Designing a nanobody against a Paracoccaceae response regulator receiver domain

The target, a response regulator receiver domain-containing protein from Paracoccaceae: MSRLILIVEDEILVGLDLSEALHEAGFRTRLARDMFSALRIALEDTVDLATMDVNLAHDTDGVETAIRLRQAHDVPSVFVSASLDGKTRERAQASGPVGFLDKPVATQQLVGVVTRYLAQADAAGPRA

The starting nanobody: EVQLVESGGGLVQAGGSLRLSCAASGSITNIAISRWYRQAPGKQRELVASIFRSGLLVYVDSVKGRFTISRDNAENTLYLQMNSLKPEDTAVYYCWDRVRGNPPRNYWGQGTQVTVSS

Predicted complex (target, then binder):
Amino acid sequence: MSRLILIVEDEILVGLDLSEALHEAGFRTRLARDMFSALRIALEDTVDLATMDVNLAHDTDGVETAIRLRQAHDVPSVFVSASLDGKTRERAQASGPVGFLDKPVATQQLVGVVTRYLAQADAAGPRA
Amino acid sequence: EVQLVESGGGLVQAGGSLRLSCAASGSITNIAISRWYRQAPGKQRELVASIFRSGLLVYVDSVKGRFTISRDNAENTLYLQMNSLKPEDTAVYYCWDRVRGNPPRNYWGQGTQVTVSS
């Protein structure tokens, strides 16, 4: 079964661009534009990883979204941001981040990070 | 590889009850979420109920008040108690576990048939 990547991004064209790149790599994708939608999708479907825009529209907090996704659904996140200061990176640690990528993200870099990370589950069972 | 195995399915008349069980074929520890899904003929698989490590329970509206998800910590077994069964509940029922990790791992059962006759 193909892995499902949740793209949390309020800019629709950016989200569609990421979705296309991930589809090319063999992933399924769903797009969420805010925290509510992201959490609803994770409840409805088996989400394996989220790509997370730190700054979502209307003061929605991408770091808080990632924390809630990890806590409620054990969904890890790759953060994508135009700028990410040290305080925000420290706060994001509560989500168990996969990594941090700068916008504008090279889609092949994102695909590589996602692919490499999720491949670790294929190589080993539950960690001791 | 660890496999989840469902049991307790069968044929029951409308209004009846069944209790589904889900056990692992091997050792699974550190479960963050357990769920039951179902798939009726010609339909997509849908979520039925979730139990989180915190104890939070979540149900789809169509089963609220009739179904109860639980986990027996001593037996490490997931259950779905299904009461007031309706023909619309007829489906293959699957258990699913998400084990905490980096990355998390998901385990699926092979399914057990539940058939509710009118």

Residues are numbered sequentially along each chain, not by an antibody scheme. All structures and changes in binding were computed, and none was measured.

The site spanned the target's helix end at A42 and L43, the loop from D45 to D48, the stretch from R70 to P76, and the helix bearing Y117 to A121. The binder's CDR1 and CDR2 lay against target A42, L43 and H73, its framework Y37 met T46, and its CDR3 reached from T46 across D74 to A121. Each mutant was compared with the parent, the best design up to that point.

(1) In the F52H/N102T mutant, the binder's predicted hold on the target was much stronger. In CDR2, F52 had rested against target H73, whereas H52 only grazed A72. In CDR3, T102 still leaned on target Y117 but lacked the asparagine's hydrogen bond. Binder R35 gained packing and a hydrogen bond with target L43, while some polar contacts elsewhere disappeared. These changes did not clearly explain so large a gain, and neither swap could be credited alone. This mutant became the parent.

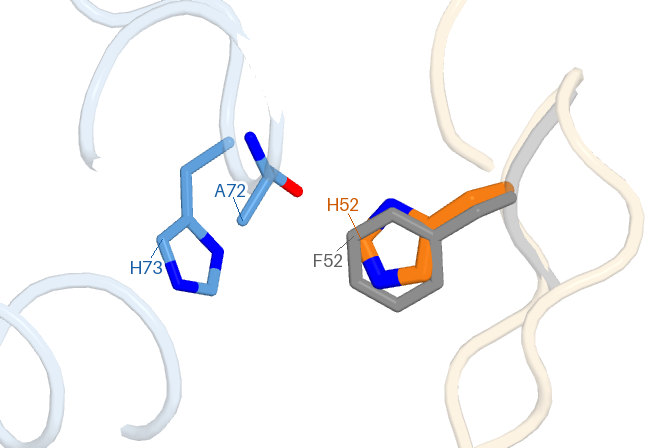
F52H near target A72 and H73, with the old side chain gray, the new one orange and target residues blue. Each close-up shows one of several predicted models, with close polar atoms joined by dashes; only those that persist from model to model count as bonds in the text.

(2) The predicted effect of P104F was a sharp drop in target engagement. This CDR3 proline had nestled against target D74 and P76, and the mutant could not be placed reliably. Proline restricts the backbone, so phenylalanine may have loosened the loop as well as crowding the site. The parent stayed.

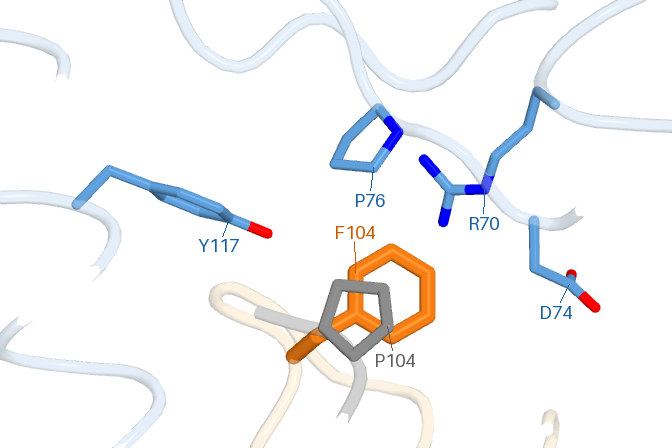
P104F with target R70, D74, P76 and Y117.

(3) With R35I/R98N, the binder was predicted to rank far below the parent. R35 in CDR1 had hydrogen-bonded to the target backbone at A42, L43 and D45, and R98 in CDR3 to that at V47, H73 and D74. Arginine's long reach and multiple donors suit exposed backbone carbonyls. The shorter replacements presumably could not reach them, and no dependable complex emerged. Both swaps were dropped.

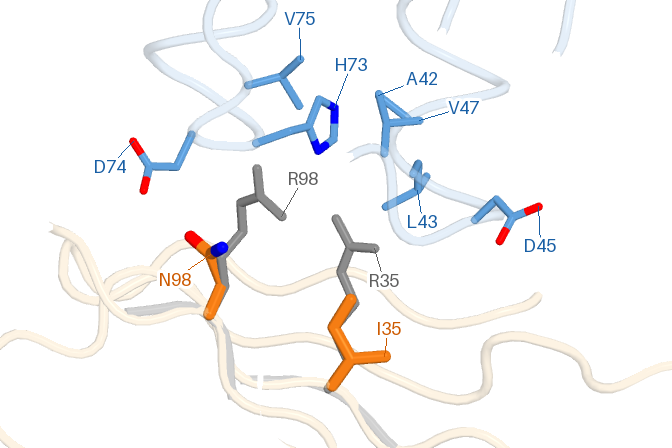
R35I/R98N laid onto the earlier design's pose, with target A42, L43, D45, V47, H73, D74 and V75.

(4) When R35K went into the binder, predicted affinity fell. Lysine kept the charge but only brushed target A42, L43, D45 and H73, to which arginine had hydrogen-bonded. Binder R98 regained a salt bridge to target D48, evidently too little compensation. In this parent, charge alone seemed insufficient, and R35 stayed.

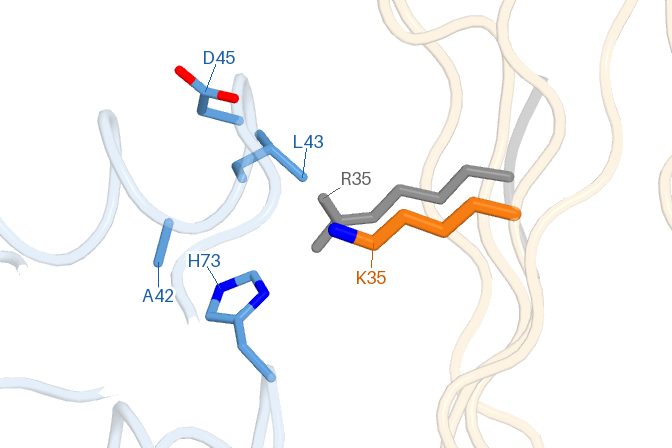
R35K with target A42, L43, D45 and H73.

(5) Predicted binding under G101Y improved. The CDR3 glycine had scarcely met target Y117. Tyrosine lay against G125 in the target's C-terminal tail, and its backbone hydrogen-bonded to R127. Binder N30 and R100 also gained hydrogen bonds to the tail's backbone, at R127 and A128 respectively. The ring probably gave the tail a surface to settle on, extending the interface. Y101 was carried forward.

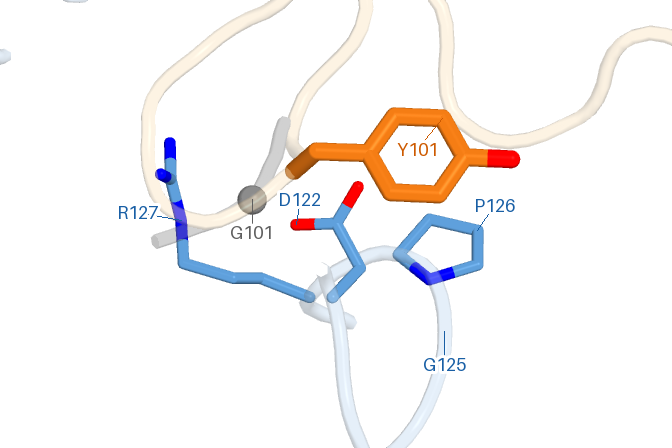
G101Y with target D122, G125, P126 and R127.

(6) The T29W/Y101D mutant was expected to bind less avidly than the parent. Position 29 in CDR1 made no lasting target contact with either side chain. D101 gave up the tyrosine's contacts with the tail, and the tail bonds of binder N30 and R100 went too, although R98 gained a salt bridge to target D74. Losing the ring was the likelier cause, but the swaps were not separated. Neither was kept.

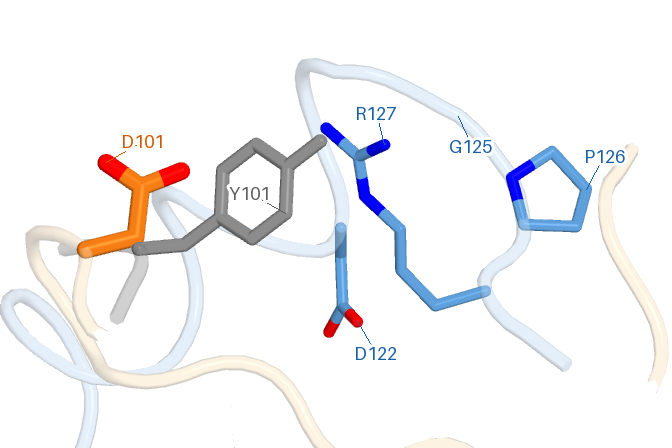
Y101D with target D122, G125, P126 and R127.

(7) In the W96Y/R100F mutant, the modelled hold on the target was far weaker. In CDR3, W96 had covered target T46, and R100 had lain along R127, despite their like charges, while bonding to the A128 backbone. The mutant had no trustworthy pose. A smaller ring at 96 or the loss of hydrogen-bond donors at 100 could have been responsible. The parent stood.

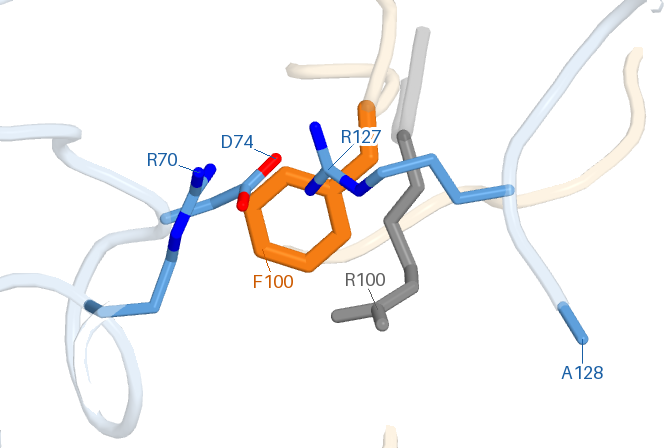
R100F laid onto the earlier design's pose, with target R70, D74, R127 and A128.

(8) P104L greatly reduced predicted engagement. The proline's fit against target D74 and P76 again gave way to a complex that could not be modelled with confidence. An aliphatic replacement had fared like the aromatic one, suggesting that proline's shape mattered more than hydrophobicity. P104 stayed.

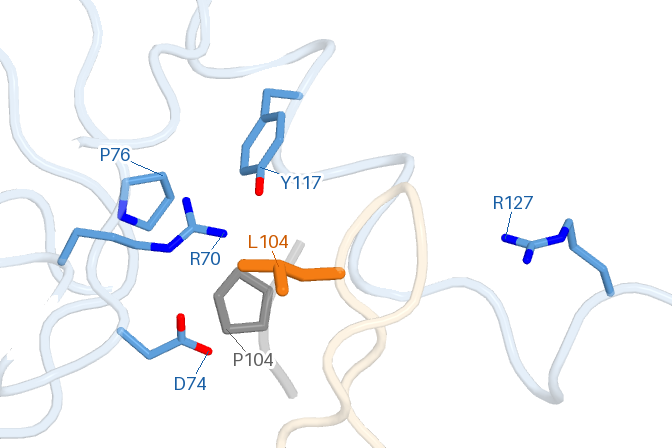
P104L with target R70, D74, P76, Y117 and R127.

(9) With R35L, the binder likely ranked far below the parent. Arginine had hydrogen-bonded to target H73 and the backbone of A42 and L43, whereas leucine yielded no reliable placement. Leucine might have suited the neighboring target L43, but its side chain cannot donate hydrogen bonds, which probably mattered more. The swap was discarded.

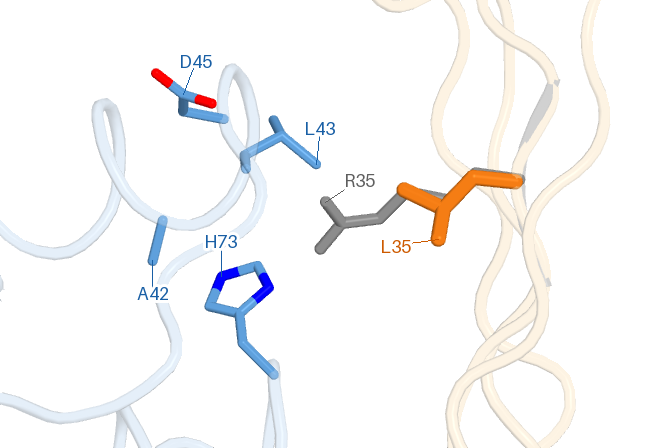
R35L laid onto the earlier design's pose, with target A42, L43, D45 and H73.

(10) Putting I33Y/H52M into the binder made predicted affinity fall steeply. Y33 in CDR1 kept the isoleucine's contact with target H73 and added a bond to its backbone. H52, which by now bonded to the target's Q71 backbone and touched A72, became a methionine leaning on L43. Binder R53 gained a bond to target R70, but A32 left D74, and N30 and R100 lost their tail bonds. New hydrogen bonds apparently could not offset the wider disturbance, and both swaps were dropped.

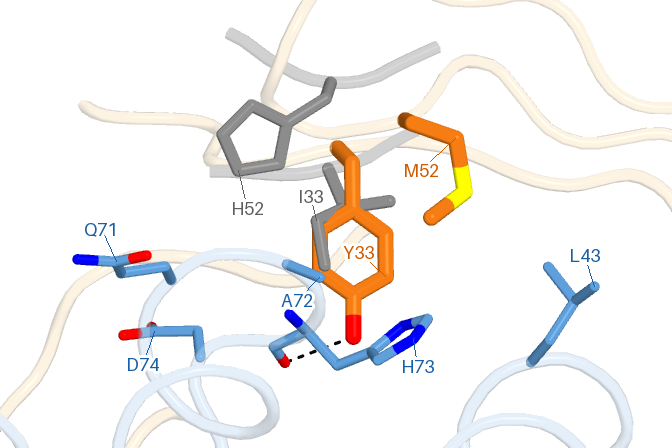
I33Y/H52M with target L43, Q71, A72, H73 and D74.

(11) Computed binding under R100G/Y101G was impaired. Both residues had held the target's tail, while the glycines merely skimmed D74 and R70, and binder N30 lost its bond to R127. Removing these side chains probably cost both contact surface and loop stiffness. The parent was retained.

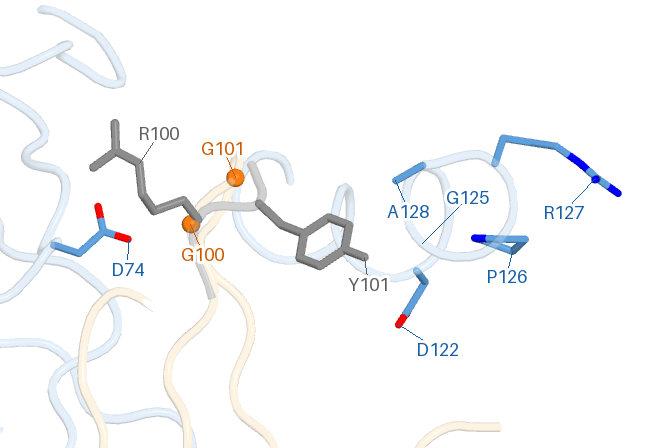
R100G/Y101G with target D74, D122, G125, P126, R127 and A128.

(12) The R105K mutant was expected to bind less avidly than the parent. This CDR3 arginine had only a glancing contact with target D122, and lysine had no persistent one. So small a difference did not really explain the decline. R105 stayed.

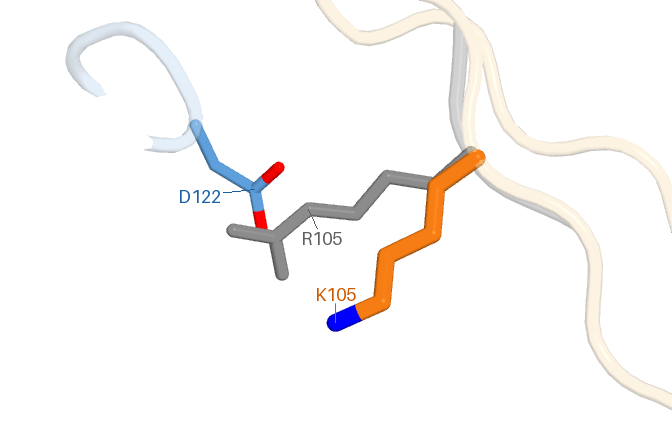
R105K with target D122.

(13) In the V58T/T102D mutant, the predicted hold on the target was stronger. T58 in CDR2 rested on target L43 as valine had. D102 kept the threonine's contact with target Y117, added a hydrogen bond to it, and also lay against R127. A carboxylate suits a tyrosine hydroxyl and a nearby positive charge, making T102D the more plausible contributor, though it was not tried alone. Both swaps entered the parent.

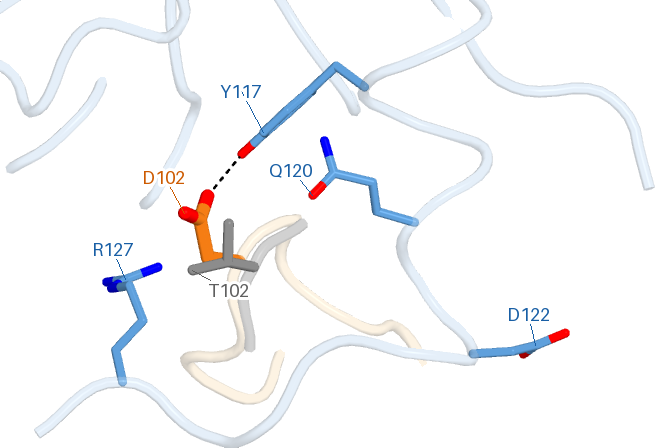
T102D with target Y117, Q120, D122 and R127.

(14) R35K, made in this new parent, left predicted engagement about the same. This time lysine kept hydrogen bonds to the target backbone at A42 and L43, though it lost the arginine's bonds to D45 and H73. Together with mutant 4, this suggested that lysine sufficed when it actually reached those carbonyls. With no gain, R35 was retained.

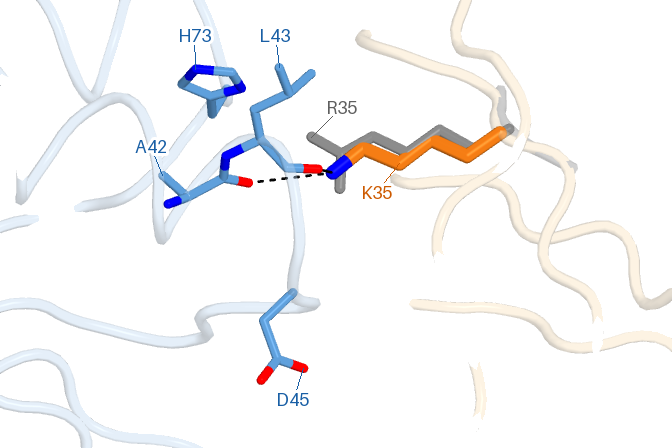
R35K with target A42, L43, D45 and H73.

(15) With Y101R/P104V, the binder was predicted to rank far below the parent. Y101 had lain on target P126 and bonded to R127, whereas R101 hardly reached A124. Binder R100 left the tail for a salt bridge with target D74, close to the like-charged R70. V104 kept the proline's contacts with D74 and P76, though it could not restrain the backbone in the same way. Either swap may have contributed, and neither was kept.

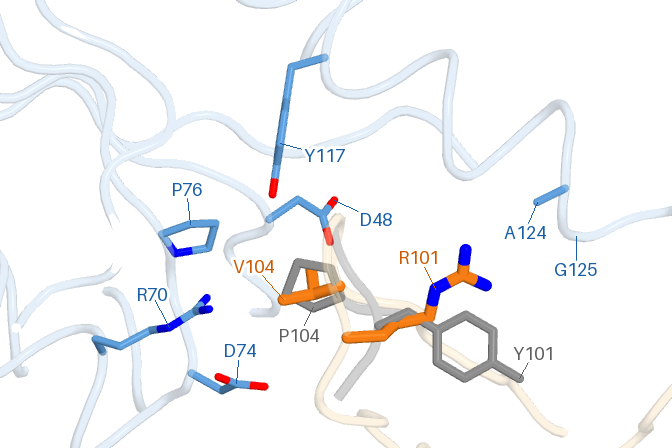
Y101R/P104V with target D48, R70, D74, P76, Y117, A124 and G125.

(16) When R98V went into the binder, predicted affinity fell sharply. R98 had bonded to the target backbone at V47, H73 and D74 and formed a salt bridge with D48. Short, nonpolar valine could supply none of this, which probably explained why no convincing complex was found. The parent stayed.

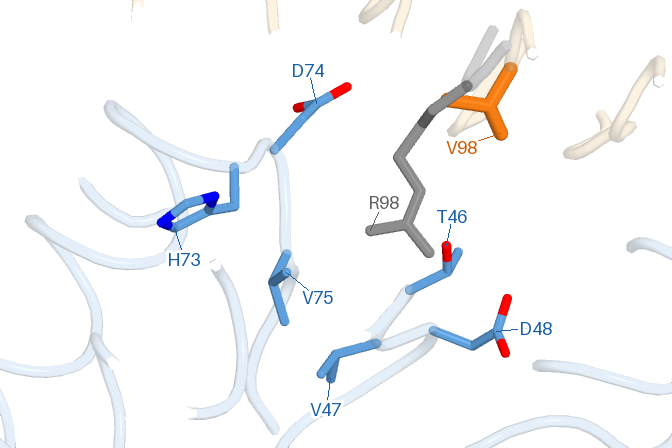
R98V with target T46, V47, D48, H73, D74 and V75.

The best design was mutant 13, carrying F52H/V58T/G101Y/N102D relative to the start. Its predicted binding was far better than the starting nanobody's, and its interface was modelled with confidence.

The final sequence: EVQLVESGGGLVQAGGSLRLSCAASGSITNIAISRWYRQAPGKQRELVASIHRSGLLTYVDSVKGRFTISRDNAENTLYLQMNSLKPEDTAVYYCWDRVRYDPPRNYWGQGTQVTVSS

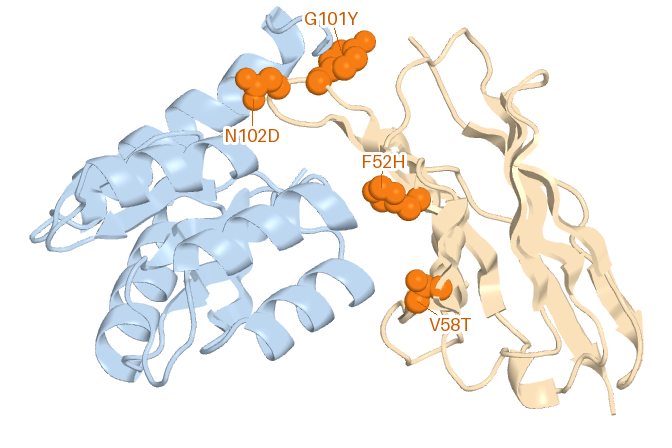
The whole final complex, with the target pale blue, the binder pale orange and side chains that differ from the start as orange spheres.

Against this target, the predictions favor long, positive hydrogen-bond donors at binder positions 35 and 98, facing the exposed target backbone around A42 to V47 and H73 to D74, with acidic D48 nearby. Arginine served at both, and lysine at 35 only in one setting. They also favor proline at binder 104, against target D74 and P76, and tyrosine at 101, against the target's tail. Binder H52 near target Q71 and A72, D102 near Y117 and R127, and T58 on L43 are supported only as parts of paired swaps, as is keeping I33, W96 and R100. The predictions argue against short or nonpolar side chains at 35 and 98, replacing P104, lysine at 105, and swaps that release the target's tail, even when they add a hydrogen bond or salt bridge elsewhere.